Q: The target is a DUF4404 family protein from a Spirochaetales bacterium: MIQNSLIQNTIHDLEAKIQTSENLSVAQRADLLILVKSLSSEVEQLAVTHQEDAGSIADFAQVTTKQVLRTQQNPALLKASVNALETSVEKFEASHPSLTQAVNTFCNYLSGMGI

The starting minibinder is: ESRREAARLARRLRRNLPRDQRKMLFRAFELYVLILEDDGDDSDEILEVLRSGGRRELPISDEDFDAIMEFMRENQ

The two are predicted to dock like this:
């Protein structure tokens, strides 16, 4: 797991932002933490064989979550962020279906939070 | 000049990238434009994350990424 420390840092930072955000309900925080843990597990497994792709997925997940956690959301920016994250996993739909499912569930939840 | 270099690089990437990487280039461009238009307090941090993610998905250098994004923005 030679470069997984950058991915782990990105995911830990994402979890920390969710834990400390003042812009989430109790239920949203709990749901997001569950979804992020599931996503983290799948991204870390992908990183064993596809390190750069896993890093990209983690980066786009961070960007997308930042948009949802903003005090003043920008709906266009949120939608574009969700689209980028979904695009980042499309090539893994056949080979890593659990990863694709975790990302799609995460994106659907985030999209439902934005207007 | 540097604008012409960015134009040639952007066209070469659009022609030579596989479809999945071309789709990712477009998604990165959408984000780039929207982050700049938003100009939030955290825009610089998000741009750096975008550059890192875009670099991992596309076969381009850091300098080329910024140049390509600016060229595409100017020619929308």
């Amino acid at each position: 797991m030679i470069q997984n420390s950058l991915i782990q840092n990105t995911i830990h930072d994402l979890e920390a932002k969710i834990q400390t955000s003042e812009n989430l309900s109790v239920a949203q925080r709990a749901d997001l933490l569950i979804l992020v843990k599931s996503l983290s597990s799948e991204v870390e497994q992908l990183a064993v064989t596809h390190q750069e792709d896993a890093g990209s997925i983690a980066d786009f997940a961070q960007v997308t979550t930042k948009q949802v956690l903003r005090t003043q959301q920008n709906p266009a920016l949120l939608k574009a962020s969700v689209n980028a994250l979904e695009t980042s996993v499309e090539k893994f739909e056949a080979s890593h279906p659990s990863l694709t499912q975790a990302v799609n569930t995460f994106c659907n939840y985030l999209s439902g939070m934005g207007i | 000049e540097s604008r012409r270099e960015a134009a040639r690089l952007a066209r070469r990437l659009r022609r030579n990238l596989p479809r999945d990487q071309r789709k990712m280039l477009f998604r990165a461009f959408e984000l780039y434009v929207l982050i700049l238009e938003d100009d939030g307090d955290d825009s610089d941090e998000i741009l750096e994350v975008l550059r890192s993610g875009g670099r991992r998905e596309l076969p381009i250098s850091d300098e080329d990424f910024d140049a390509i994004m600016e060229f595409m923005r100017e020619n929308q």

A: All structures and binding changes here are computed predictions, not laboratory measurements.

Q: What happens with R to M at position 27, V to I at 49 and R to F at 56 in the binder?

A: Predicted binding weakens sharply, with no reliable pose. In the parent sequence, R27 on helix 2 hydrogen-bonds to target T87, while on helix 3, V49 rests against target V63 and R56 forms salt bridges with target E52 and D59. Losing the arginines' polar contacts may be responsible.

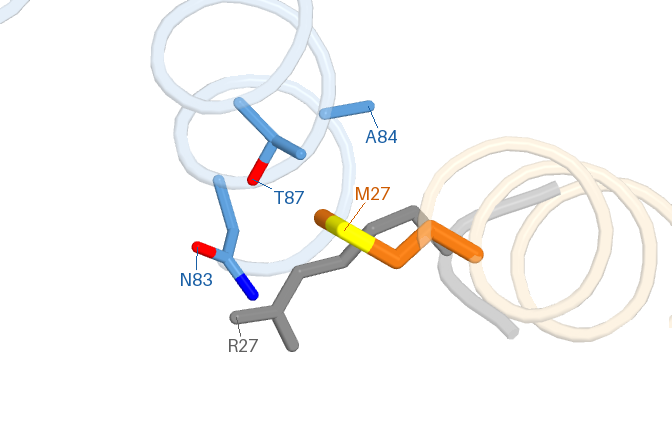
R to M at 27 near target N83, A84 and T87, with the old side chain gray, the new orange and the target blue. The close-ups each come from a single predicted structure, whose polar contacts are dashed; the text goes by what most predictions agree on, which may be fewer bonds.

Q: And D to Q at position 20, L to Q at 31, D to V at 42 and R to K at 56?

A: This mutant is a far poorer predicted binder, with no dependable placement. Lysine keeps the charge at 56, but glutamine may be too polar for L31's place against target F60, A80 and S81.

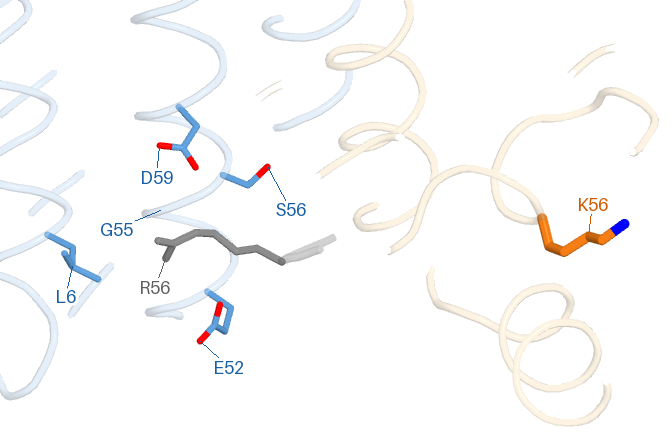
R to K at 56, overlaid on the parent pose near target E52 and D59.

Q: R to Q at position 27, L to T at 31, R to Y at 56 and E to D at 57?

A: The modelled interaction gets much weaker and its geometry uncertain. Both arginines go, threonine offers target F60 less hydrophobic surface, and aspartate may fall short of E57's partner, target K91.

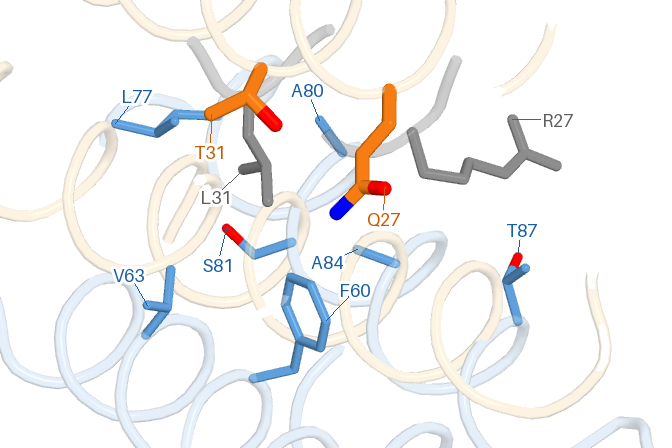
L to T at 31 and R to Q at 27, overlaid near target F60 and T87.

Q: K to L at position 23, E to D at 30 and R to Q at 56?

A: These are predicted to weaken binding greatly, leaving no trustworthy pose. E30 only grazes the target, so the likelier cause is losing the positive charges facing target E90 (from K23), E52 and D59.

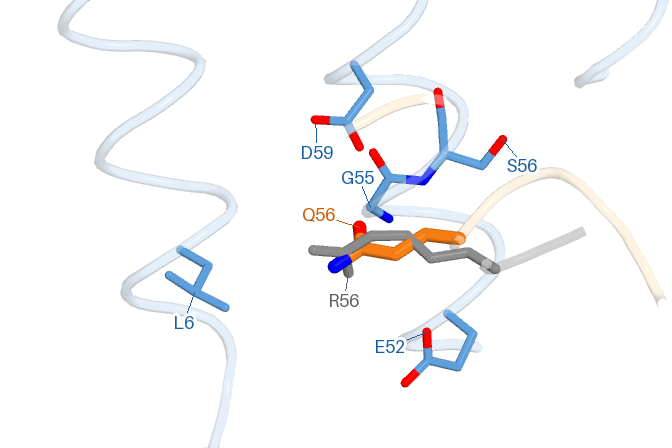
R to Q at 56, overlaid near target E52 and D59.

Q: M to L at position 24, L to Y at 34, I to L at 46 and L to F at 50?

A: Predicted binding is far weaker, and docking unresolved. M24 lies against target F60, L34 against target A76 and L77, and I46 against target V63. The replacements remain largely hydrophobic, suggesting that shape matters too.

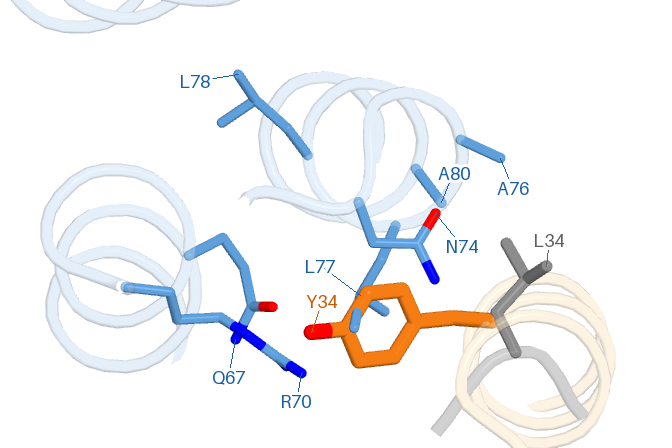
L to Y at 34, overlaid near target A76 and L77.

Q: K to R at position 23, M to L at 24, R to Q at 56 and E to N at 57?

A: The result is a much poorer predicted binder, without a settled pose. Position 23 stays positive, but neutral amides cannot recreate the salt bridges of R56 and E57.

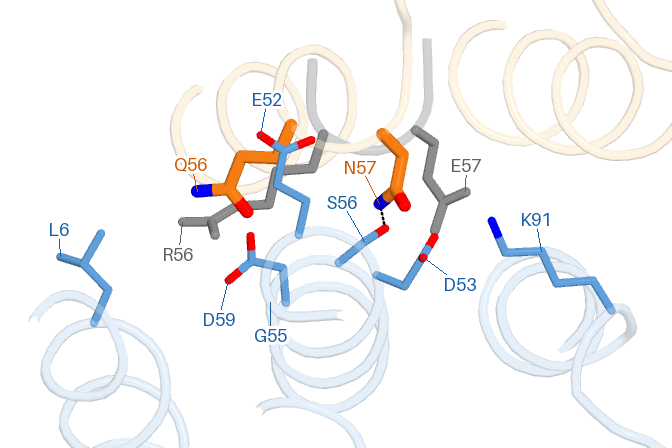
R to Q at 56 and E to N at 57 near target D59 and K91.

Q: M to Q at position 24, R to Y at 27, E to R at 30 and L to E at 31?

A: The modelled interaction weakens severely, and no clear arrangement emerges. M24 and L31 both cover target F60, where polar groups would probably be costly to bury.

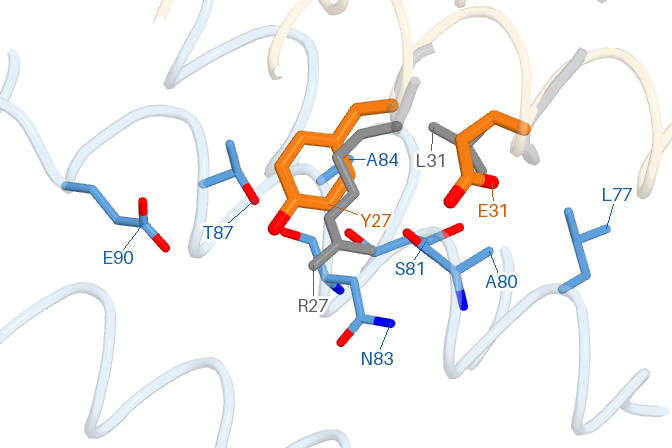
R to Y at 27 and L to E at 31, overlaid near target A80 and T87.

Q: L to A at position 34, D to N at 38 and D to R at 42?

A: Predicted binding drops steeply, with placement in doubt. D38 pairs with target R70 and hydrogen-bonds to target N74. Neutralizing it and putting arginine in the binder's adjoining loop may repel R70, while alanine offers target L77 little packing.

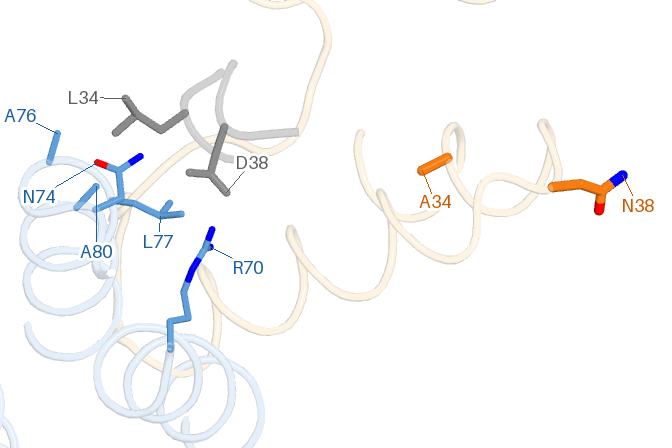
D to N at 38 and L to A at 34, overlaid near target R70 and L77.

Q: M to D at position 24, R to L at 27 and L to K at 34?

A: This is a far poorer predicted binder, lacking a credible pose. Charges replace hydrophobic packing at 24 and 34, and leucine cannot make R27's hydrogen bond; any of these could contribute.

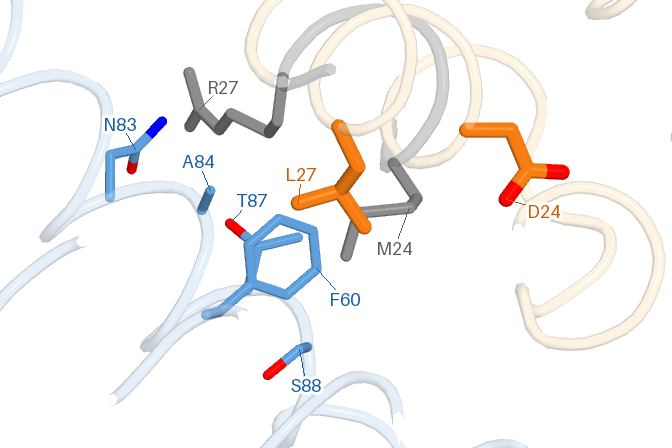
R to L at 27 and M to D at 24 near target F60 and T87.

Q: M to E at position 24, R to F at 27, S to Y at 52 and R to L at 56?

A: The modelled interaction is much weaker and cannot be placed reliably. Binder S52 and R56 both engage target D59, so replacing them may leave that carboxylate unpartnered.

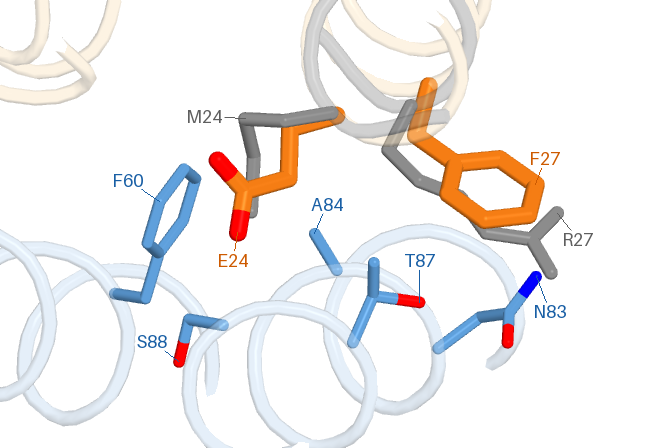
R to F at 27 and M to E at 24 near target F60 and T87.

Q: K to M at position 23, L to V at 34, V to I at 49 and L to D at 50?

A: Binding is predicted to weaken greatly, with no firm pose. Methionine cannot form a salt bridge with target E90, and aspartate at 50 may sit badly near target F60.

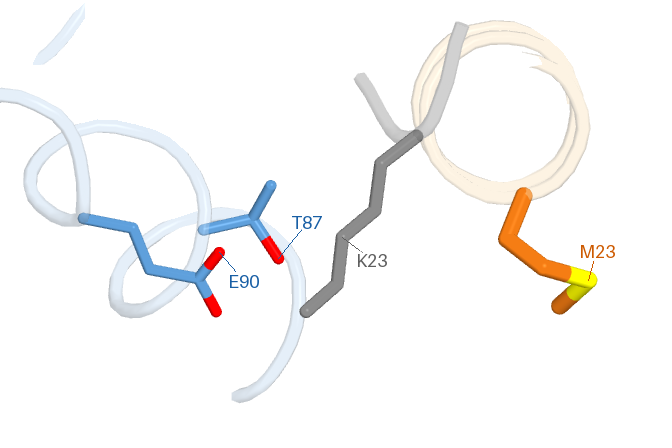
K to M at 23, overlaid near target T87 and E90.

Q: E to Y at position 30, L to R at 34 and L to Q at 50?

A: Predicted binding falls heavily, and the orientation is uncertain. E30 and L50 contact the target only lightly, so suspicion falls on arginine facing nonpolar target A76 and L77, though L50 could also support the binder's fold.

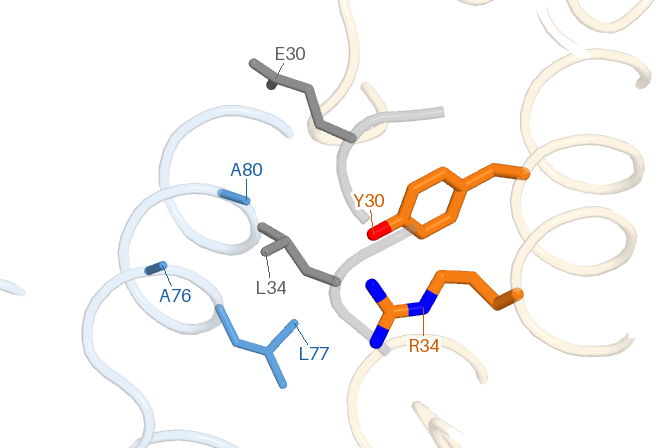
L to R at 34 and E to Y at 30, overlaid near target L77 and A80.

Q: L to Y at position 34, D to N at 38, R to M at 56 and E to R at 57?

A: The mutant is a much poorer predicted binder, with no convincing docking. Charge pairing with target R70, E52, D59 and K91 is removed together, plausibly loosening both ends of the interface.

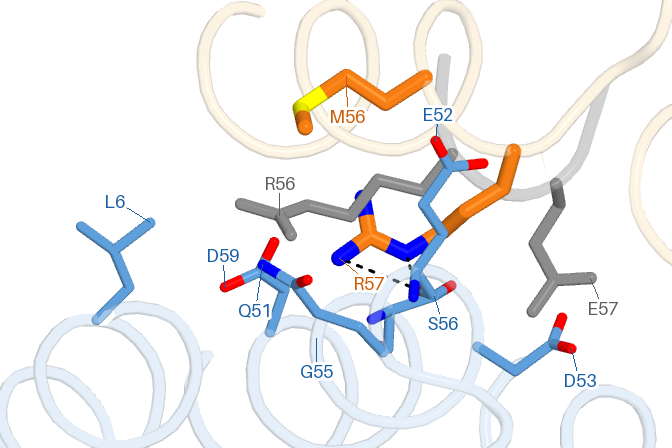
E to R at 57 and R to M at 56 near target D53 and D59.

Q: K to R at position 23, R to E at 56 and E to Y at 57?

A: The modelled interaction gets far weaker, leaving the pose undetermined. Glutamate at 56 would face acidic target E52 and D59, and that repulsion could mask any effect of the tyrosine.

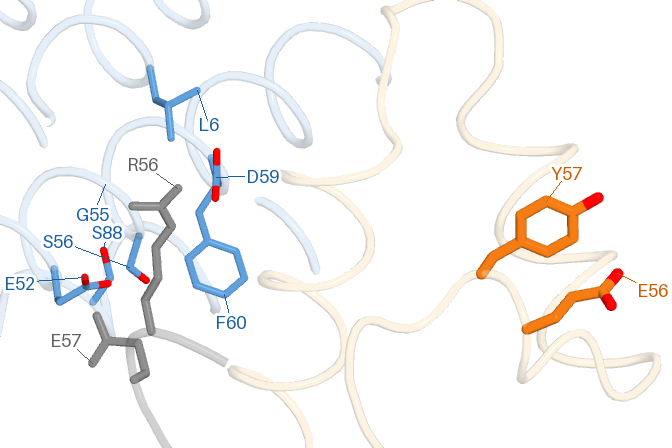
E to Y at 57 and R to E at 56, overlaid near target D59 and S88.

Q: K to V at position 23, L to H at 31 and L to I at 34?

A: Predicted binding is greatly weakened, with no secure placement. Valine gives up the pairing with target E90, and polar histidine may fit poorly against target F60.

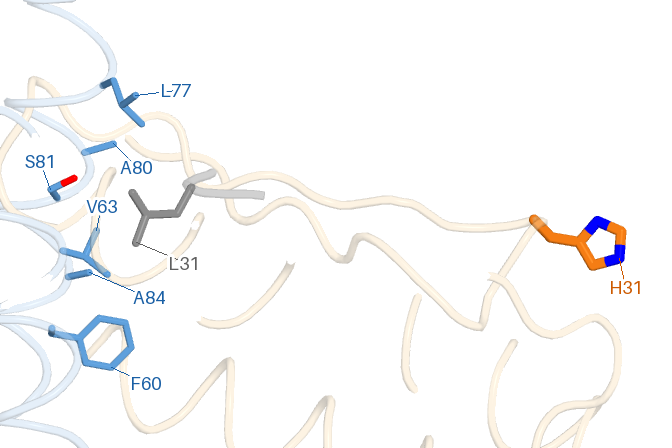
L to H at 31, overlaid near target F60 and A80.

Q: K to R at position 23, I to L at 35, D to A at 42 and R to E at 56?

A: This makes a far poorer predicted binder, with no reliable geometry. I35 and D42 only brush the target, so the charge reversal at 56 is the likeliest cause.

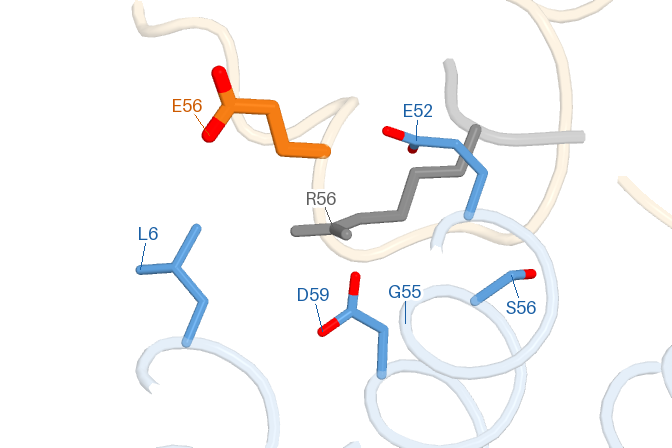
R to E at 56, overlaid near target E52 and D59.

Q: E to D at position 30, I to V at 35, I to W at 46 and R to G at 56?

A: The modelled interaction weakens drastically, without a clear pose. Tryptophan may crowd target V63, while glycine removes R56's contacts and could destabilize helix 3.

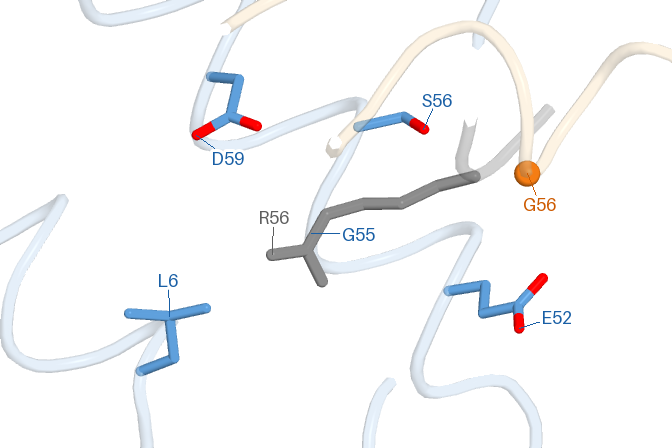
R to G at 56 near target E52, S56 and D59.

Q: D to P at position 20, E to Y at 57, I to V at 68 and F to Y at 71?

A: These are predicted to strengthen binding, and the mutant becomes the parent sequence. P20 packs against target K91, which D20 only grazed. Y57 rests on target S88, giving up E57's hydrogen bond to target S56 and salt bridge with K91, but also ending a likely repulsion from target D53. Binder R56 loses its salt bridge with target E52, and positions 68 and 71, on helix 4, make no steady target contact. Better packing and less repulsion may explain the gain, though no replacement is tested alone.

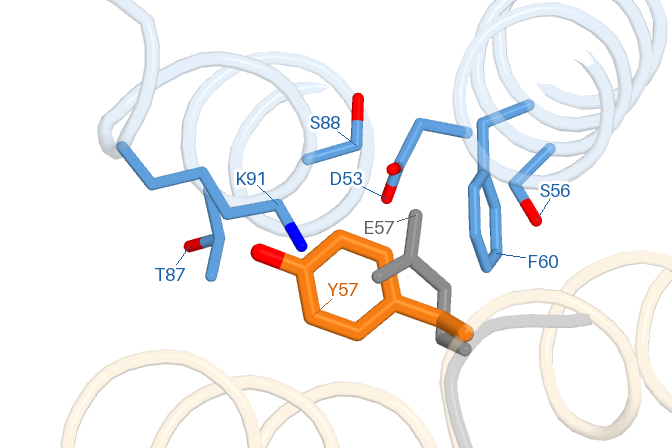
E to Y at 57 near target D53, S88 and K91.

Q: E to I at position 45, V to T at 49 and G to A at 54?

A: The modelled interaction gets much stronger, and these replacements are kept. I45 only skims target K66, where E45 formed a salt bridge. T49 retains valine's packing on target D59 and V63, and A54, like the glycine, just brushes target F60. Binder R56 regains its salt bridge with target E52. These contacts do not explain so large a gain; alanine may help by steadying helix 3.

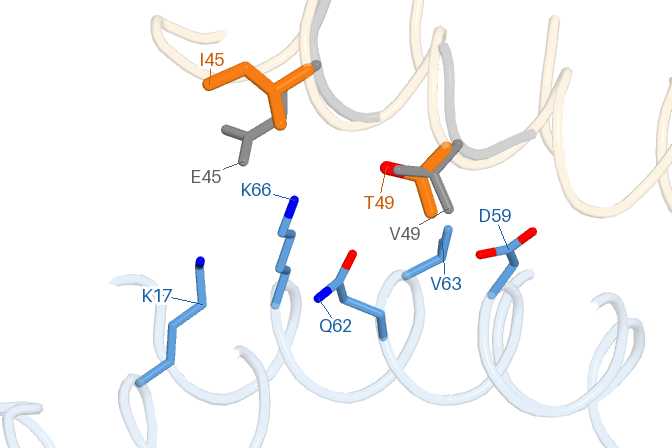
V to T at 49 and E to I at 45 near target D59, V63 and K66.

Q: Which design is best overall?

A: That last mutant, a far better predicted binder than the start, with a confidently modelled interface: ESRREAARLARRLRRNLPRPQRKMLFRAFELYVLILEDDGDDSDIILETLRSGARRYLPISDEDFDAVMEYMRENQ

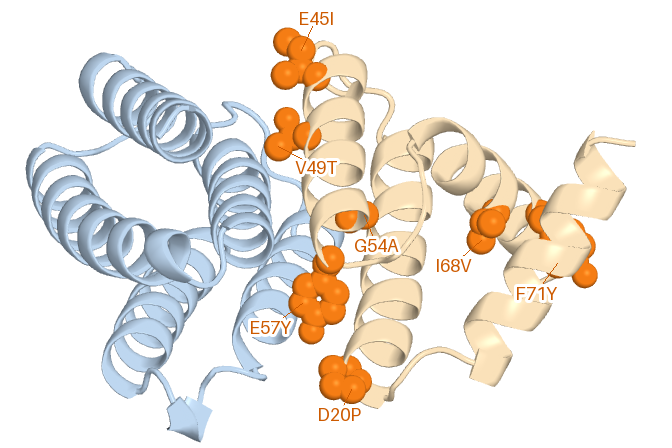
The final complex, with the target pale blue, the binder pale orange and side chains changed from the start as orange spheres.

Q: What does this target want from a binder?

A: The predictions favor a hydrophobic center: binder M24, L31 and L50 on target F60, and binder L34 on target A76 and L77. Around it they favor polar partners: binder K23 for target E90, R27 for T87, D38 and D42 for R70, S52 for D59, and R56 for E52 and D59. The best design also has small, branched T49 against target V63 and aromatic Y57 against target S56, S88 and K91, while the original salt bridges from 45 and 57 appear dispensable.

The predictions argue against polar or charged residues in the center, neutralizing D38, and replacing R27 or R56. Since replacements always come in groups, each position's importance remains an inference.